Q: What is the target?

A: It is MlpB, a protein from Bacteroidota, or possibly one domain of it.

Q: Where does the minibinder sit, starting from these sequences?

Target: MKNSIHLMSSLLIGVALISCNQASKNQENVEKSTIPVESKQPQVEKTEEVFVPVKTYRVGEQVPNDLVCMVNNAFMGKAQIAVPVNGKTYYGCCEMCVYRLNKEENSRMAVDPFSGKKVDKSEAYIVLKKANGEVDYYETEANYHSFTKKM

Starting binder: DSRYRDLYEKFKGEDPEHFIEFLLRNFLRYVREMLELLRRNIRLIREAGGKGARKEIREAIRDFREMIRKHLKLMMEDLMEFFEFLLEQQ

Predicted structure:
Amino acid sequence: MKNSIHLMSSLLIGVALISCNQASKNQENVEKSTIPVESKQPQVEKTEEVFVPVKTYRVGEQVPNDLVCMVNNAFMGKAQIAVPVNGKTYYGCCEMCVYRLNKEENSRMAVDPFSGKKVDKSEAYIVLKKANGEVDYYETEANYHSFTKKM
Amino acid sequence: DSRYRDLYEKFKGEDPEHFIEFLLRNFLRYVREMLELLRRNIRLIREAGGKGARKEIREAIRDFREMIRKHLKLMMEDLMEFFEFLLEQQ
Repeated sequence: MKNSIHLMSSLLIGVALISCNQASKNQENVEKSTIPVESKQPQVEKTEEVFVPVKTYRVGEQVPNDLVCMVNNAFMGKAQIAVPVNGKTYYGCCEMCVYRLNKEENSRMAVDPFSGKKVDKSEAYIVLKKANGEVDYYETEANYHSFTKKM
Repeated sequence: DSRYRDLYEKFKGEDPEHFIEFLLRNFLRYVREMLELLRRNIRLIREAGGKGARKEIREAIRDFREMIRKHLKLMMEDLMEFFEFLLEQQ
């Protein structure tokens, strides 16, 4: 459709990869250091499993709060930045998300799809809604199961 | 109001374009993470080998674009509101 005309997103991504030249500057150090140290002993247990979670989450499953960016409402599959606010902990993917979570109460609240009531994201039962990472927040697990019966 | 005071203090002596670079850096990090999720989802669809795999991959890419568009909207809001805040601080 019209938005597909802006597959320039792939072009933008390509440009962004190239313009990540800050990483390129580190390339000199890499070239010099003969780095592939980590590849040297890949049998180190399951380090990559921790860094890149082994567990696959399916649509409809609960996801861990600390793998969700609560500003984008997106399961990221990777540990997010913890943001403590008034004794509760929220999670964001970047510094701007940290700022929003600290300063905007509405970024910390969601609406439970079953009850229509507000729920605090730090205490929510978070469910993967779509494979793209989209999540829903429920006040309780029971609310989620009740919602699925209505569907 | 107070959302941007900390940011204002961080950038008040800087060229305003540094804030644009900061926003861009944050956006690109998000895109990178979402691309990794997309790659994993596409792999899972292919490994499942179902009849609808082509449709599912097309939908995954479309849904990925939607998530990027939502984040870009947040970034553009931050950009606009930050510069409006700067103008008020003249």

A: Its three helices cover the target's C93 to E104 stretch and a neighbouring patch around N72, M76 and N132. All structures and outcomes here are computed, and none has been checked by experiment.

Q: What does R3T+L7R+F64W do to the binder?

A: The predicted effect is strongly negative. In helix 1, R3 forms a salt bridge with target E104, and L7 rests against target M96 and Y99; F64 in helix 3 only grazes target N132. The mutant has no reliable pose. A charge at L7's hydrophobic contact may hurt, but the edits cannot be separated.

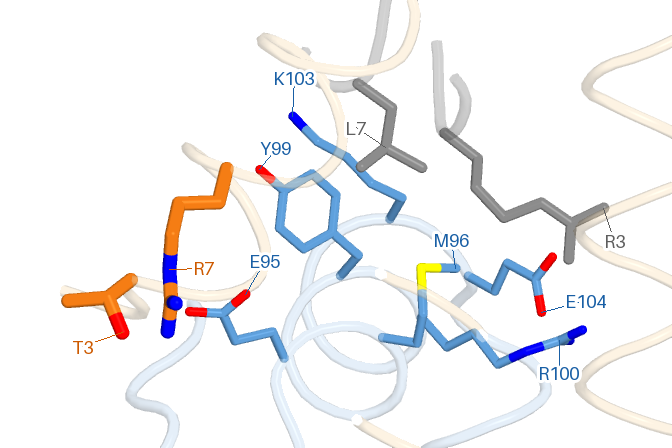
R3T and L7R are laid onto the earlier pose near target M96, Y99, R100 and E104, with old side chains gray, new ones orange and target residues blue. Here and below, any dashes link polar atoms that lie close in one sampled model; the text counts only contacts that most of the models share.

Q: And D78E?

A: It is predicted to be severely damaging. D78 in helix 3 touches target M96 and pairs with target R100. Glutamate keeps the charge, yet no dependable pose emerges, suggesting that its extra methylene fits poorly.

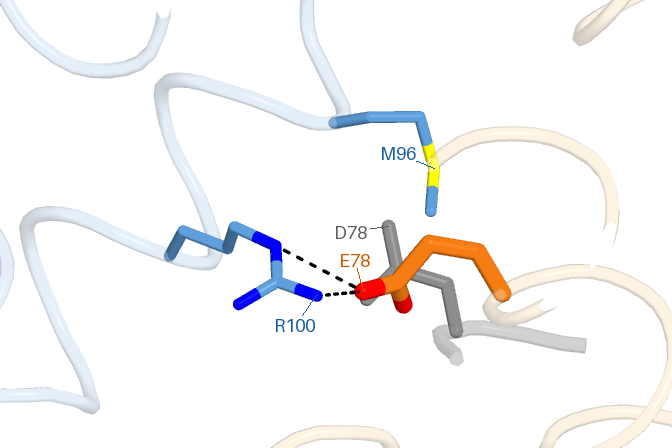
D78E is shown with target M96 and R100.

Q: How does R25S+R29F+F64L fare?

A: It underperforms in silico. In helix 2, R25 has no steady contact and R29 just brushes target C93, while F64 is similarly marginal. These slight contacts do not explain why the mutant's placement becomes uncertain.

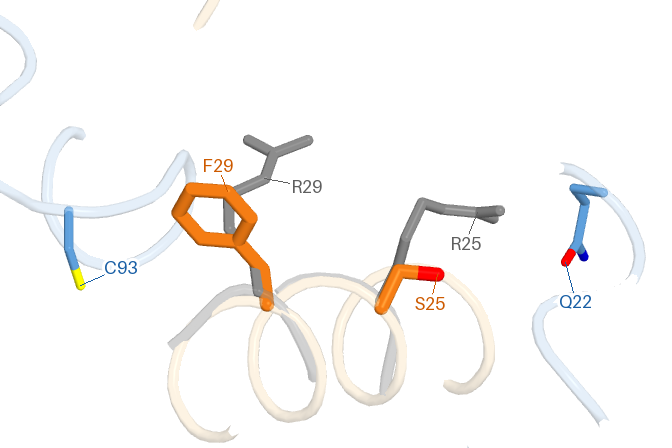
R25S and R29F are laid onto the earlier pose near target Q22 and C93.

Q: What about R3F?

A: This edit is predicted to be advantageous and becomes the current lead. Arginine pairs with target E104 but sits near the like charge of target R100. Phenylalanine gives up the salt bridge and lies against target M96, Y99, R100 and E104. Removing repulsion while covering hydrophobic surface probably outweighs the loss.

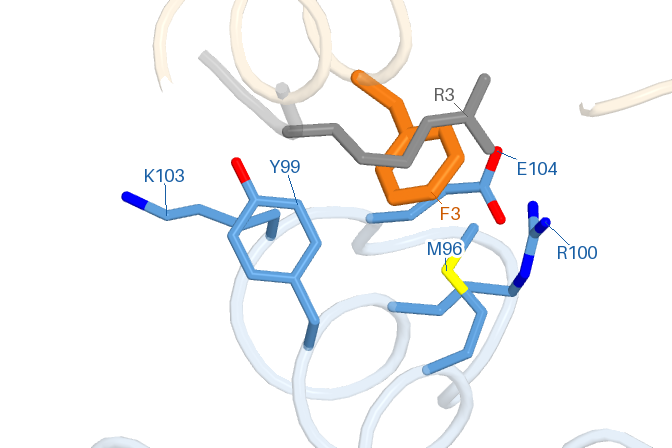
R3F is shown with target M96, Y99, R100, K103 and E104.

Q: What happens with R29N?

A: It is predicted to be tolerated, with no gain, so the current lead stays. There, R29 touches target C94 and hydrogen-bonds to the target's C93 backbone. The shorter asparagine hardly reaches C93. New contacts from binder L24 and M75 to target L12 may compensate.

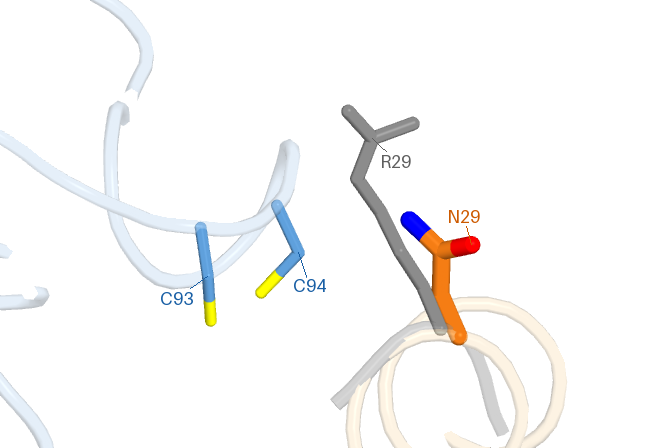
R29N is shown near target C93 and C94, with the old binder laid onto the new pose.

Q: And N26M+M34G+D63N?

A: The mutant underperforms badly in silico. In helix 2, N26 hydrogen-bonds to the backbone of target E95 and M96, and M34 touches target M76; D63 in helix 3 meets target N132. No trustworthy pose remains. Methionine cannot replace N26's bonds and glycine can weaken a helix, but no single edit can be blamed.

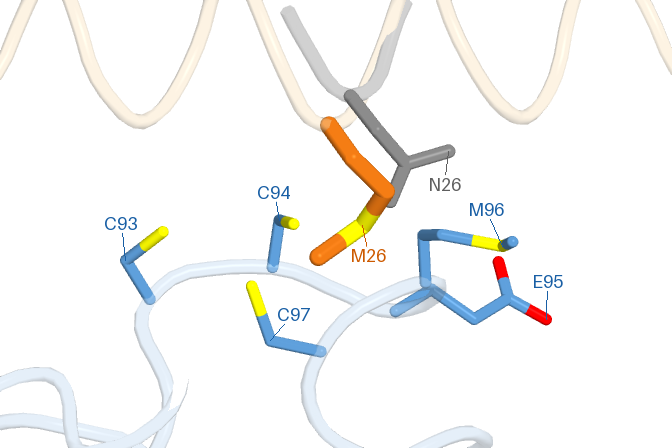
N26M is laid onto the earlier pose beside target C93 through C97.

Q: What does F64N do?

A: Its predicted effect is strongly negative. In the current lead, F64 lies against target A131 and N132. Asparagine only skims N132, the pose moves, and binder Y30 loses target C93. The large hydrophobic ring may help hold the binder's helices in position.

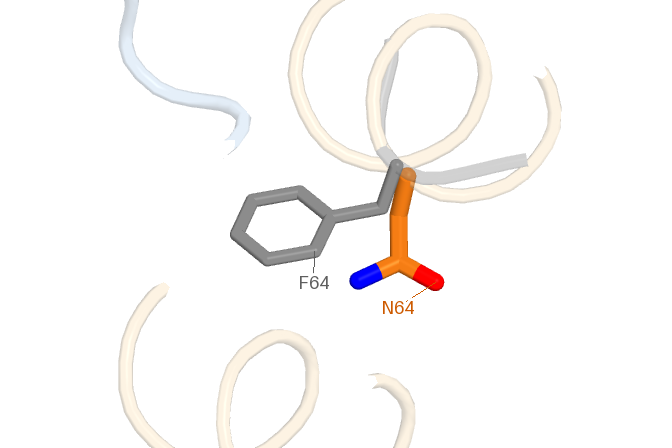
F64N is shown with the old binder laid onto the new pose and no target residue close enough to draw.

Q: How about D6E?

A: The predicted effect is neutral, and the edit is not kept. Both helix 1 residues share a backbone-mediated hydrogen bond with target Y99. Glutamate also makes a salt bridge with target K103, which may be too exposed to water to add much.

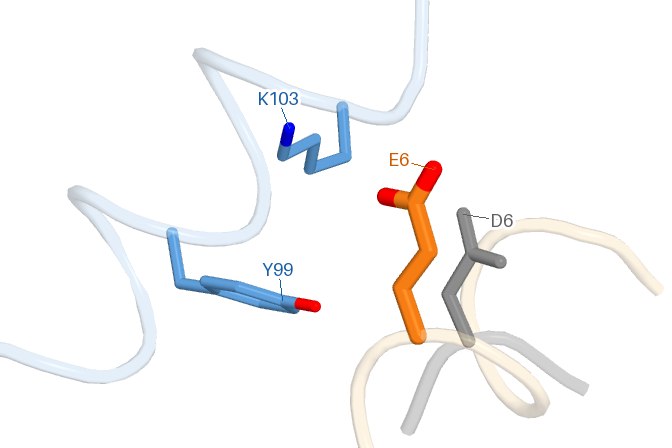
D6E is shown with target Y99 and K103.

Q: And E33Q?

A: It outperforms the current lead in silico and replaces it. Both side chains at this helix 2 position touch target M76 and K78 and hydrogen-bond to target Q80, so the contacts do not explain the gain. A neutral amide may be easier to bury beside methionine.

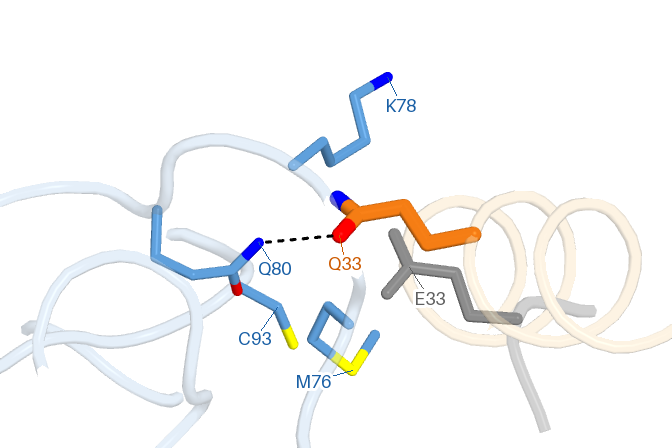
E33Q is shown with target M76, K78, Q80 and C93.

Q: What comes of E81G?

A: It is predicted to be tolerated, leaving the current lead unchanged. The pose shifts, but neither residue at this helix 3 position steadily contacts the target, which may be why it matters little.

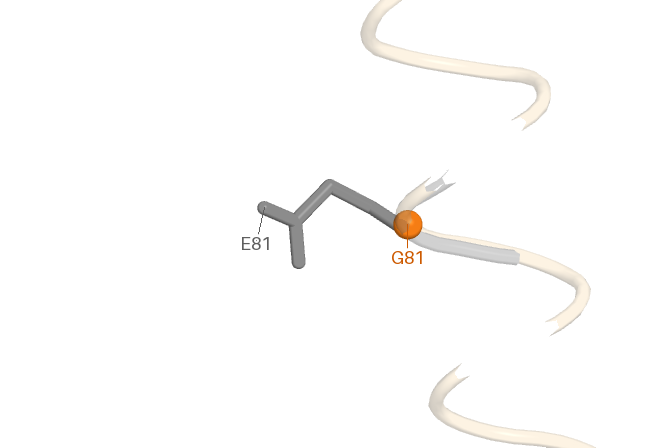
E81G is shown with the old binder laid onto the new pose and no target residue close enough to draw.

Q: What does D78E do in the current lead?

A: It is predicted to be damaging again, though less severely. Glutamate keeps the salt bridge to target R100 but loses target M96. Despite gains elsewhere, binder M67, H71 and L74 lose contacts with target A74, N72 and R100, respectively. The longer side chain may unseat helix 3.

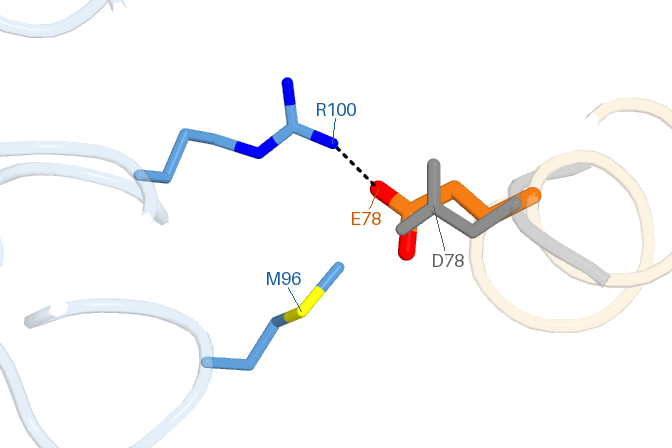
D78E is shown near target M96 and R100, with the old binder laid onto the new pose.

Q: And Y30K?

A: The predicted effect is sharply negative. Y30 in helix 2 nestles among target N72, M76 and C93. Lysine gains a hydrogen bond to N72 but loses M76; the pose shifts, and binder F64 and M67 lose contacts. The broad ring probably fills this space better than a flexible, charged chain.

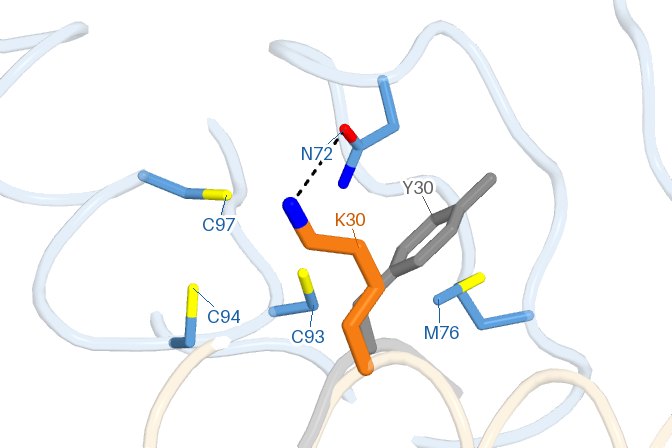
Y30K is shown near target N72, M76 and C93, with the old binder laid onto the new pose.

Q: How does N26S+M76R+F83R fare?

A: It outperforms in silico and becomes the current lead. Serine keeps N26's hydrogen bond to the target's M96 backbone but drops the one to E95. Binder positions 76 and 83, in helix 3, have no steady contact before or after. In the shifted pose, binder R25 and E36 pair with target E95 and K78, and binder Q33 bonds to the target's C93 backbone, while binder F64 loses its contacts. The smaller serine may permit this reseating, but the credit belongs to the set.

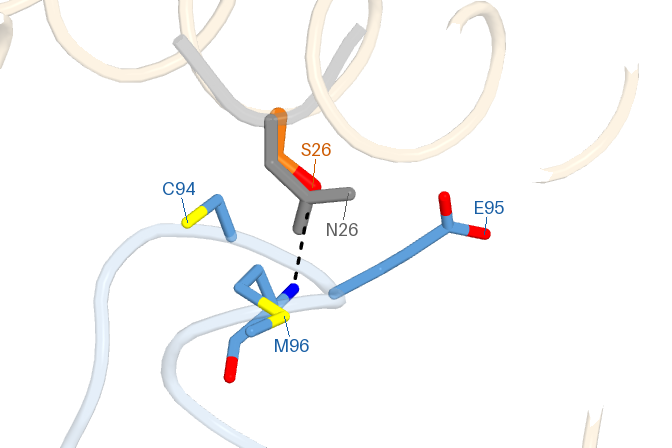
N26S is shown near target C94, E95 and M96, with the old binder laid onto the new pose.

Q: What about M34K?

A: The mutant performs on a par with the current lead in silico and is not kept. Lysine preserves methionine's contact with target M76 and adds a hydrogen bond to the target's F75 backbone. However, the pose moves, and binder N41 and D63 lose bonds to target A131 and N132, possibly cancelling the gain.

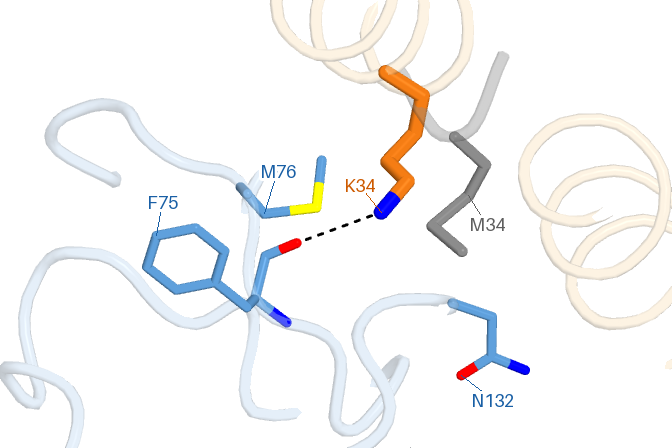
M34K is shown with target F75, M76 and N132.

Q: And L28Y+R39E+R43A?

A: These edits are predicted to be tolerated but bring no advantage. The pose shifts, yet none of the three helix 2 positions steadily touches the target before or after, consistent with the unchanged outcome.

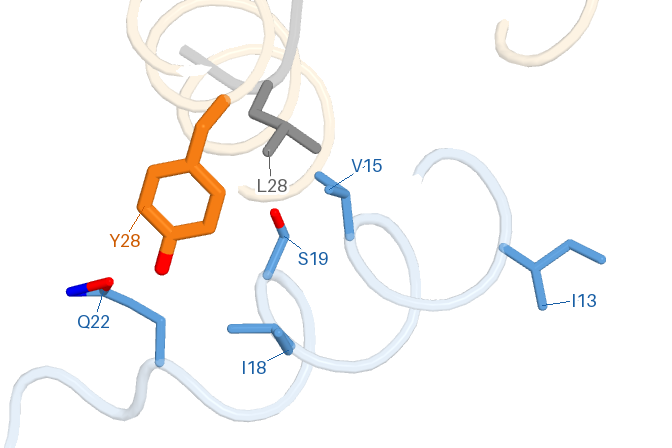
L28Y is shown with target I13, V15, I18, S19 and Q22.

Q: Which design is best overall?

A: The one carrying R3F+N26S+E33Q+M76R+F83R, which greatly outperforms the start in silico and has a confidently predicted interface.

Final binder: DSFYRDLYEKFKGEDPEHFIEFLLRSFLRYVRQMLELLRRNIRLIREAGGKGARKEIREAIRDFREMIRKHLKLMREDLMEFREFLLEQQ

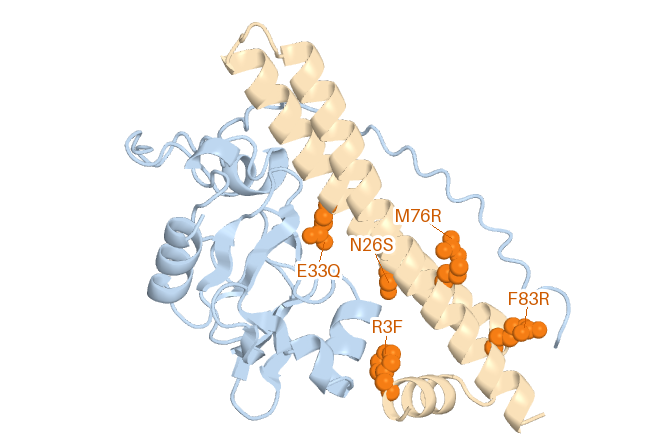
The final complex shows the target in pale blue and the binder in pale orange, with side chains that differ from the start as orange spheres.

Q: What does this target want from a binder?

A: The predictions favor hydrophobic cover for target M96 and Y99, supplied by binder F3 and L7, with F22 and L23 also meeting M96. In helix 2, they favor a small polar residue at 26 bonding to the target's backbone, tyrosine at 30 against target N72, M76 and C93, and neutral glutamine at 33. In helix 3, they favor a short aspartate at 78 facing target R100, and phenylalanine at 64, perhaps as structural support.

They argue against lengthening D78, swapping Y30 for lysine, making F64 small and polar, or keeping arginine at 3 beside target R100. An extra salt bridge or hydrogen bond does not by itself ensure better predicted binding, especially when other contacts are lost.